Researcher: A histidine on one of the target's helices lies against both of the binder helices that meet it. The target is isopenicillin N epimerase from flowering plants, possibly just one domain, and the design is a 92-residue minibinder.

Target sequence: MVVEMAEMLVKAWGTELGTPPEMCSSMAMVGMPACLGISGNSDALKLRTHLRVLFKVEVPIYYRAPLEGEVNPITGYARISHQVYNTVEDYYRFQDAIIKLL

Starting binder: GHHMSMKEILDFFLEMLLLLMDDGNFELSEDEPELLLEMLRNPDDVSPKQEKRFDKLFDRVDKKIRKHHPKEAKKFEKHRRKWKKWKHKHHH

Structure prediction before any mutation:
């Protein structure tokens, strides 16, 4: 479930998984849409706070600094755990929350 | 003082809400998450009705911050004054 739903999310947002799909048995690193403007650790923490306070969506958000010369880098990742995200509705609630924050 | 943006005020306010909610000391009413989201989406176009509702929410959170997180009370009051300044700037 987690890999299939994570692939749905990255397809919807035009991003990529932060780990190969074969490594996504219990969790996935989902690339976040660029328009969220994640440019540092403080931005990642603010996004996590917004998701939790406004939508009751619990998800760790990680900043990744782009490498020199990287084209269209993904700078934010959500860590989606099957332990927390164990129904299809959990993923749609997360997706809806992100869309409302755009 | 200098003017703090509505977005900066809201970001701080949401952090204070998280502190209270993590301890189980506060819950938003059913319509308050939508109020905060509307204000976040249109921070330069906050209506008088939204201002009145946010004032009431700010007061409720202030009482809980002073009770449960007194170390944050001075910083919270500083942002309350910045909110008042924001309202004066946008009510002229």
């Amino acid at each position: 479930m987690v890999v299939e739903m994570a692939e749905m999310l990255v397809k919807a947002w035009g991003t990529e998984l932060g780990t190969p799909p074969e490594m996504c048995s219990s969790m996935a690193m989902v690339g976040m849409p660029a328009c969220l403007g994640i440019s540092g650790n403080s931005d990642a923490l603010k996004l996590r706070t917004h998701l939790r306070v406004l939508f009751k969506v619990e998800v760790p958000i990680y900043y990744r600094a782009p490498l020199e010369g990287e084209v269209n880098p993904i700078t934010g990742y959500a860590r989606i755990s099957h332990q927390v995200y164990n129904t299809v509705e959990d993923y749609y609630r997360f997706q809806d929350a992100i869309i409302k924050l755009l | 003082g200098h003017h703090m943006s509505m977005k900066e005020i809201l970001d701080f306010f949401l952090e204070m809400l998280l502190l209270l909610m993590d301890d189980g000391n506060f819950e938003l009413s059913e319509d308050e998450p939508e109020l905060l989201l509307e204000m976040l989406r249109n921070p330069d176009d906050v209506s008088p009705k939204q201002e009145k509702r946010f004032d009431k929410l700010f007061d409720r959170v202030d009482k809980k911050i002073r009770k449960h997180h007194p170390k944050e009370a001075k910083k919270f009051e500083k942002h309350r004054r910045k909110w008042k300044k924001w309202k004066h700037k946008h009510h002229h």

What surrounds that histidine?

Modeller: The target's His50 adjoins a nonpolar patch of Val53, Leu54 and Phe55, bordered by Lys46, Arg52, Lys56 and Lys100. All structures and outcomes here are computed predictions, judged at the interface, and none is measured.

Researcher: What does Leu37Asp do in the binder's second helix?

Modeller: Leu37 rests against the target's Phe55 and Lys100. The mutant ranks far lower than the start, and no reliable binding arrangement emerges. A short, charged side chain is probably costly to place against an aromatic ring.

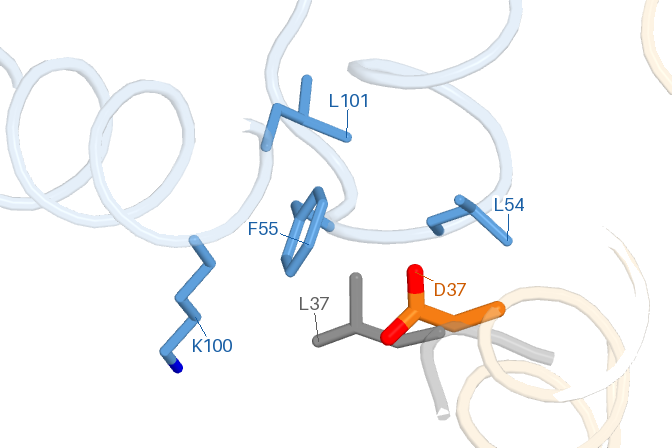
Leu37Asp near the target's Phe55 and Lys100, with the old side chain gray, the new one orange and target residues blue. Here and below, any dashes link polar atoms that lie close in one sampled model; some don't hold up in repeat predictions, and the text doesn't count them.

Researcher: And Leu14Arg/Glu15Asp, in the first helix?

Modeller: Leu14 covers the target's His50, Val53 and Leu54, while Glu15 only grazes Thr49. This mutant is expected to be a far weaker binder, and its placement is uncertain. Burying arginine in a nonpolar patch is the likelier problem, though the changes are not separated.

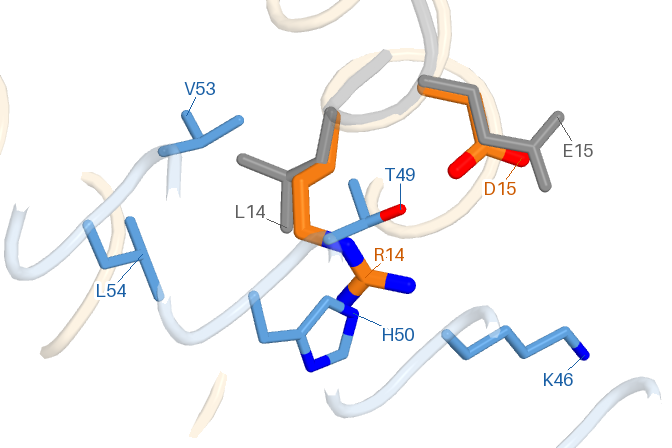
Leu14Arg/Glu15Asp laid onto the earlier design's pose, beside target residues Thr49, His50, Val53 and Leu54.

Researcher: What about Lys82Gln?

Modeller: Lys82, in the binder's fourth helix, has no lasting contact with the target. The ranking is essentially unchanged. Glutamine makes no lasting contact either, which probably explains the indifference. The start remains the working design.

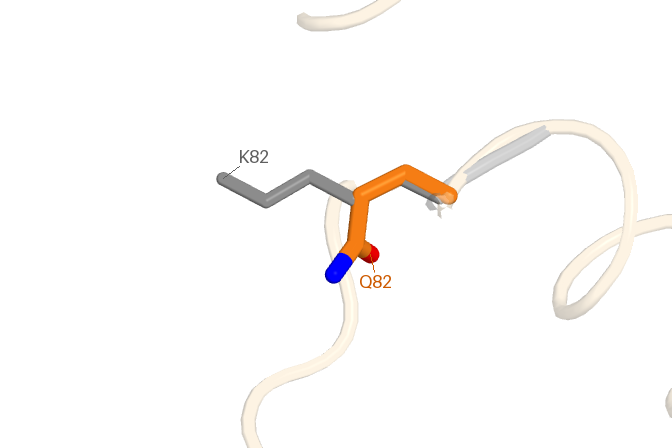
Lys82Gln, with no target residue near enough to be drawn.

Researcher: How does Leu18Glu fare?

Modeller: Leu18, in the first helix, touches the target's Thr49, Arg52 and Val53. The mutant ranks higher and becomes the working design. The binder repositions, Glu18 finds no consistent partner, and the binder's Met21 leaves Val53. An acid may suit this positively charged border, but the contacts do not explain the gain.

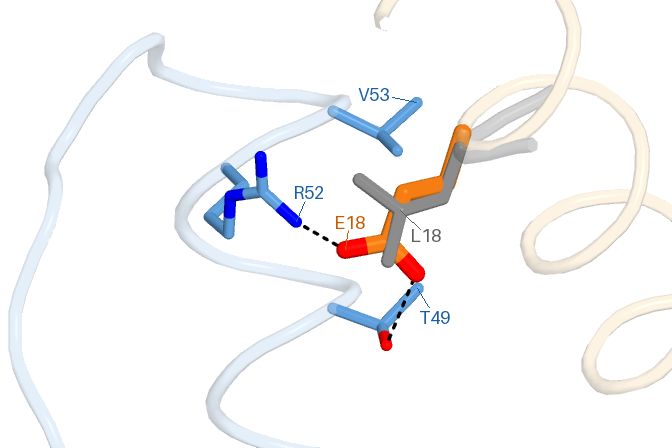
Leu18Glu beside the target's Thr49, Arg52 and Val53.

Researcher: What happens with Leu14Val/Leu28Val?

Modeller: In the working design, neither Leu14 nor the loop residue Leu28 keeps a regular hold on the target. The pair is expected to make a much weaker binder. The binder moves, Val14 meets His50 and Val53, and Met21 returns to Val53, while Val28 stays unengaged. Added contacts evidently do not ensure a better rank. Valine is short and less suited to helices than leucine, but either change could be responsible.

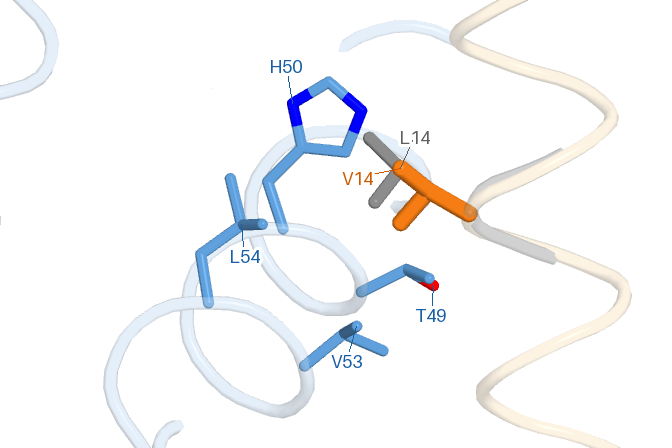
Leu14Val near the target's Thr49, His50, Val53 and Leu54.

Researcher: And Glu18Asn/Arg41Trp?

Modeller: Neither Glu18 nor Arg41, in the second helix, has a stable target partner at this stage. The mutant ranks far below the working design, with no trustworthy placement. It removes an acid near the target's Arg52 and adds a bulky ring elsewhere, and either could be disruptive.

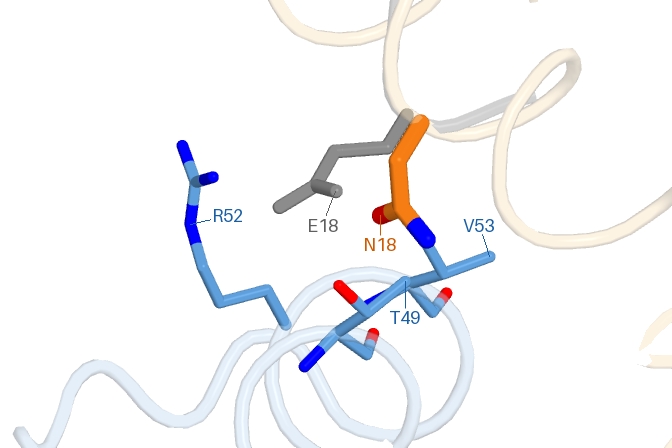
Glu18Asn laid onto the earlier design's pose, near the target's Thr49, Arg52 and Val53.

Researcher: What does Leu37Gln do?

Modeller: Leu37 is not consistently touching the target in the working design. The mutant ranks about level, so the leucine stays. The binder adjusts its position, with Gln37 against Phe55 and Met21 against Val53. Being longer and uncharged, glutamine may sit by the ring more easily than aspartate, although that change was made in a different background.

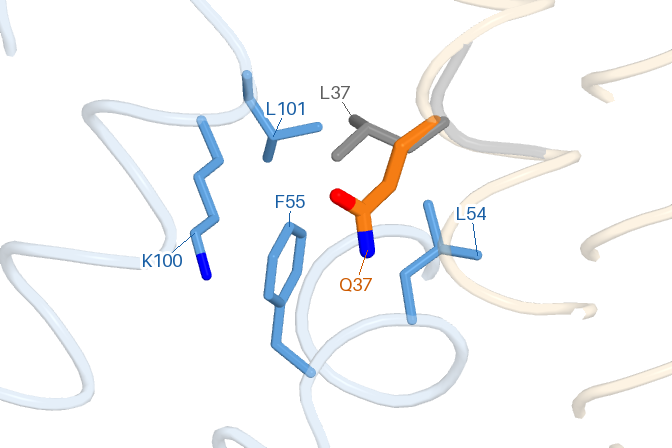
Leu37Gln beside the target's Leu54, Phe55, Lys100 and Leu101.

Researcher: What about Leu14Phe?

Modeller: Leu14 still lacks a dependable target contact. With phenylalanine, the design is expected to be a stronger binder, and the change carries forward alongside Glu18. The binder settles differently, with the ring across His50, Val53 and Leu54. Met21 regains Val53, and the binder's Glu27 forms a salt bridge with Lys56, although its Lys7 comes near the like-charged Lys46. The broad ring probably fills the patch more fully and anchors the helix.

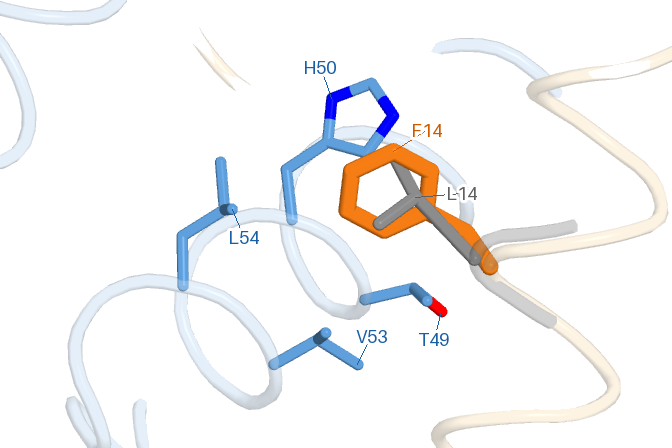
Leu14Phe with the target's Thr49, His50, Val53 and Leu54.

Researcher: How about Pro33Lys/Arg41Lys, both in the second helix?

Modeller: Pro33 brushes the target's Leu54, and Arg41 now hydrogen bonds to the backbone of Lys100. This pair ranks higher and joins the working design. Lys33 still only skims Leu54, and Lys41 makes the same backbone bond. The contacts leave the improvement unexplained, and neither change can take the credit alone.

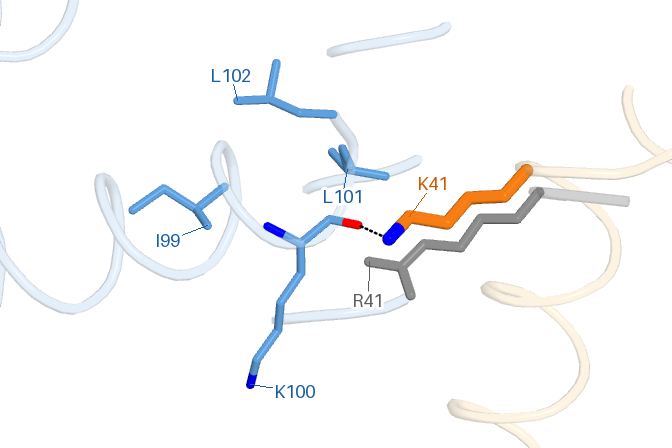
Arg41Lys near the target's Ile99, Lys100, Leu101 and Leu102.

Researcher: And Met21Gln/Asp22Glu, in the first helix?

Modeller: Met21 leans on the target's Val53, and Asp22 forms a salt bridge with Arg52. Predicted binding hardly differs, so the working design stands. Gln21 keeps the Val53 contact and adds a hydrogen bond to its backbone, while Glu22 loses the bridge. The binder's Lys33 and Leu37 also settle against Leu54. Gains and losses may cancel, or each may matter little.

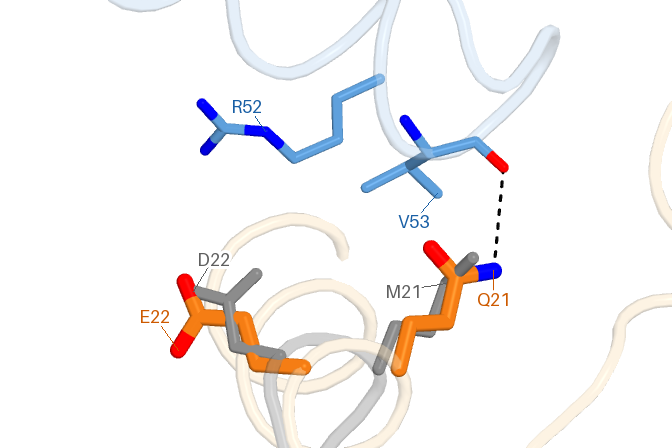
Met21Gln/Asp22Glu beside the target's Arg52 and Val53.

Researcher: What does Leu28Asp do in the loop?

Modeller: Leu28 now lies against the target's Val53. A weaker binder is expected, so the change is dropped. Asp28 makes only glancing contact with Val53 and Lys56. The Glu27 bridge to Lys56 disappears, the binder's Lys33 approaches that lysine, and Phe14 loses a contact with Thr49. Trading nonpolar cover for a charge seems to unsettle the loop's fit, even with a positive residue nearby.

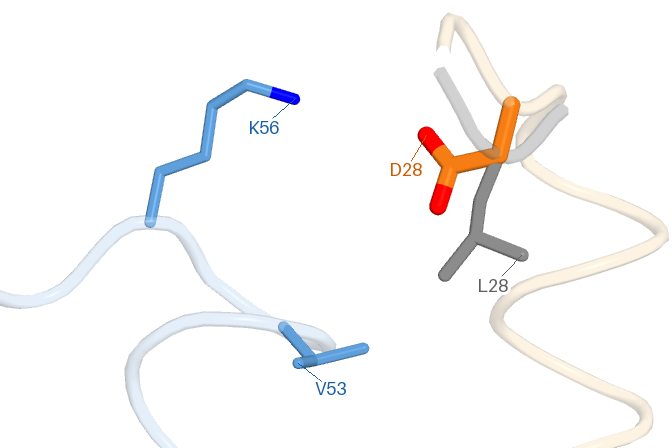
Leu28Asp near the target's Val53 and Lys56.

Researcher: And Leu17Met/Leu28Phe?

Modeller: Both binder leucines, one in the first helix and one in the loop, touch Val53. The mutant ranks lower than the working design. Both replacements still reach Val53, while Met21 gains Lys56, Leu37 gains Leu54, and Glu18 loses its packing against Arg52. Shape may matter here as well as nonpolar character, though the cost cannot be assigned to one change.

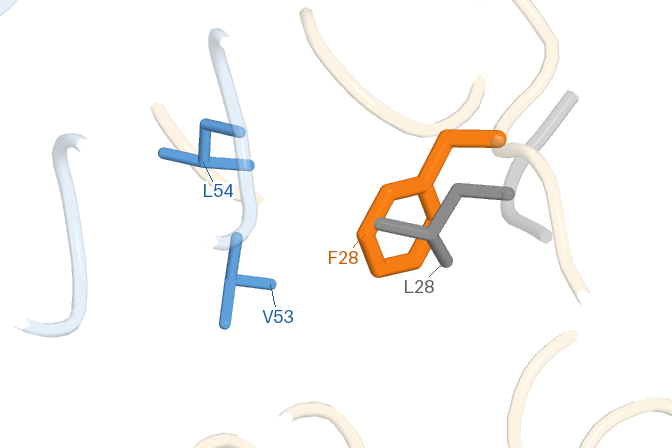
Leu28Phe beside the target's Val53 and Leu54.

Researcher: What about Asp11Phe/Leu36Met?

Modeller: Asp11, in the first helix, lies against the target's Lys46 and forms a salt bridge with it. Leu36, in the second, touches Leu54. The mutant is expected to bind more weakly. Phe11 and Met36 keep those neighbours, but the bridge is gone, Phe14 leaves Thr49, and Leu28 leaves Val53. The lost charge pair is a plausible cause, though methionine may contribute.

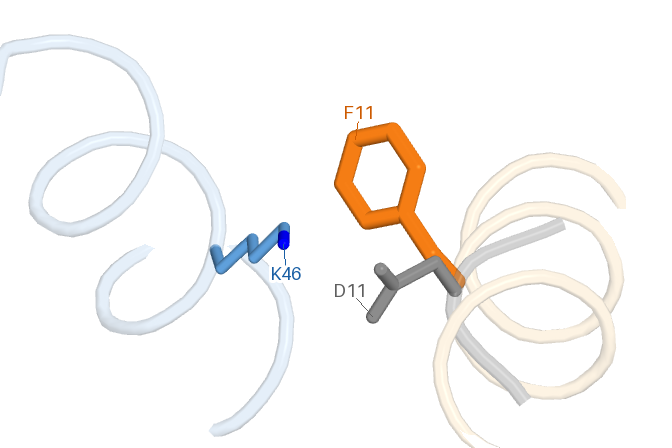
Asp11Phe next to the target's Lys46.

Researcher: What does Asp22Glu do alone?

Modeller: Asp22 pairs with the target's Arg52. The mutant ranks much the same, and aspartate is retained. Glu22 only grazes Arg52, while Phe14 loses Thr49 and Leu37 loses Phe55. As with the earlier pair, this particular salt bridge appears dispensable, at least while an acid remains nearby.

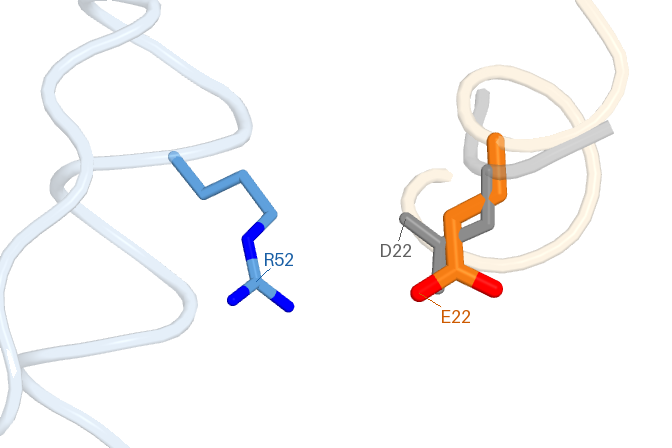
Asp22Glu next to the target's Arg52.

Researcher: And Phe14Leu?

Modeller: Phe14 spans the target's Thr49, His50, Val53 and Leu54. Restoring leucine ranks lower. It keeps the rest of that patch but misses Thr49, and Leu28 loses Val53 as Glu18 gains it. This agrees with the earlier swap in the other direction, suggesting that the ring's extra surface is useful.

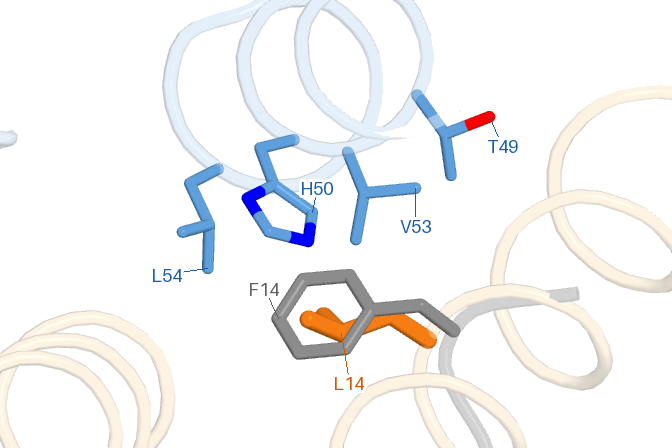
Phe14Leu with the target's Thr49, His50, Val53 and Leu54.

Researcher: What about Phe14Asn?

Modeller: This replaces the same ring over the same patch. The mutant is expected to be a far weaker binder. Asn14 touches only His50, and a new hydrogen bond from the binder's Asp11 to His50 does not compensate. A small polar side chain probably leaves Val53 and Leu54 poorly covered.

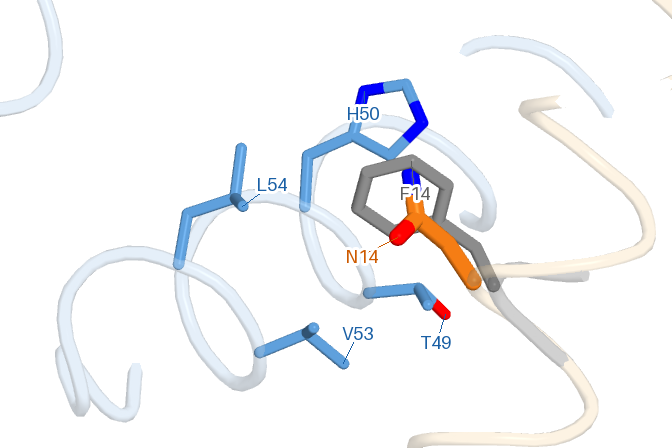
Phe14Asn with the target's Thr49, His50, Val53 and Leu54.

Researcher: Which design comes out best overall?

Modeller: The one carrying Leu14Phe/Leu18Glu/Pro33Lys/Arg41Lys. It ranks far higher than the start, and its interface is predicted with confidence. In it, Glu18 hydrogen bonds to the target's Thr49 and forms a salt bridge with Arg52.

Final binder: GHHMSMKEILDFFFEMLELLMDDGNFELSEDEKELLLEMLKNPDDVSPKQEKRFDKLFDRVDKKIRKHHPKEAKKFEKHRRKWKKWKHKHHH

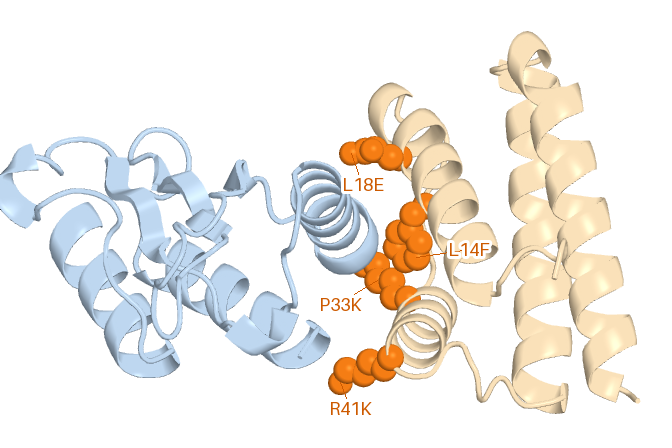
The final complex, with the target pale blue, the binder pale orange and side chains that differ from the start as orange spheres.

Researcher: So what does this target want from a binder?

Modeller: The predictions favor a nonpolar centre with acids around it. Binder position 14 matters most clearly, with phenylalanine across Thr49, His50, Val53 and Leu54 outranking leucine. Leu17, Met21 and Leu28 surround the target's Val53, while Leu36, Leu37 and Leu40 meet Leu54, Phe55 and His50 respectively.

At the border, the binder's Asp11 pairs with Lys46, Glu18 and Asp22 with Arg52, and Glu27 with Lys56. Of these, only Glu18 shows a gain as a single change, and position 22 accepts either acid. Lys41 bonds to the target's Lys100 backbone, but is favored only as a pair with Lys33.

The predictions argue against small or polar side chains at binder position 14, and against aspartate at 28 or 37, where a charge would displace a leucine from the target's nonpolar surface.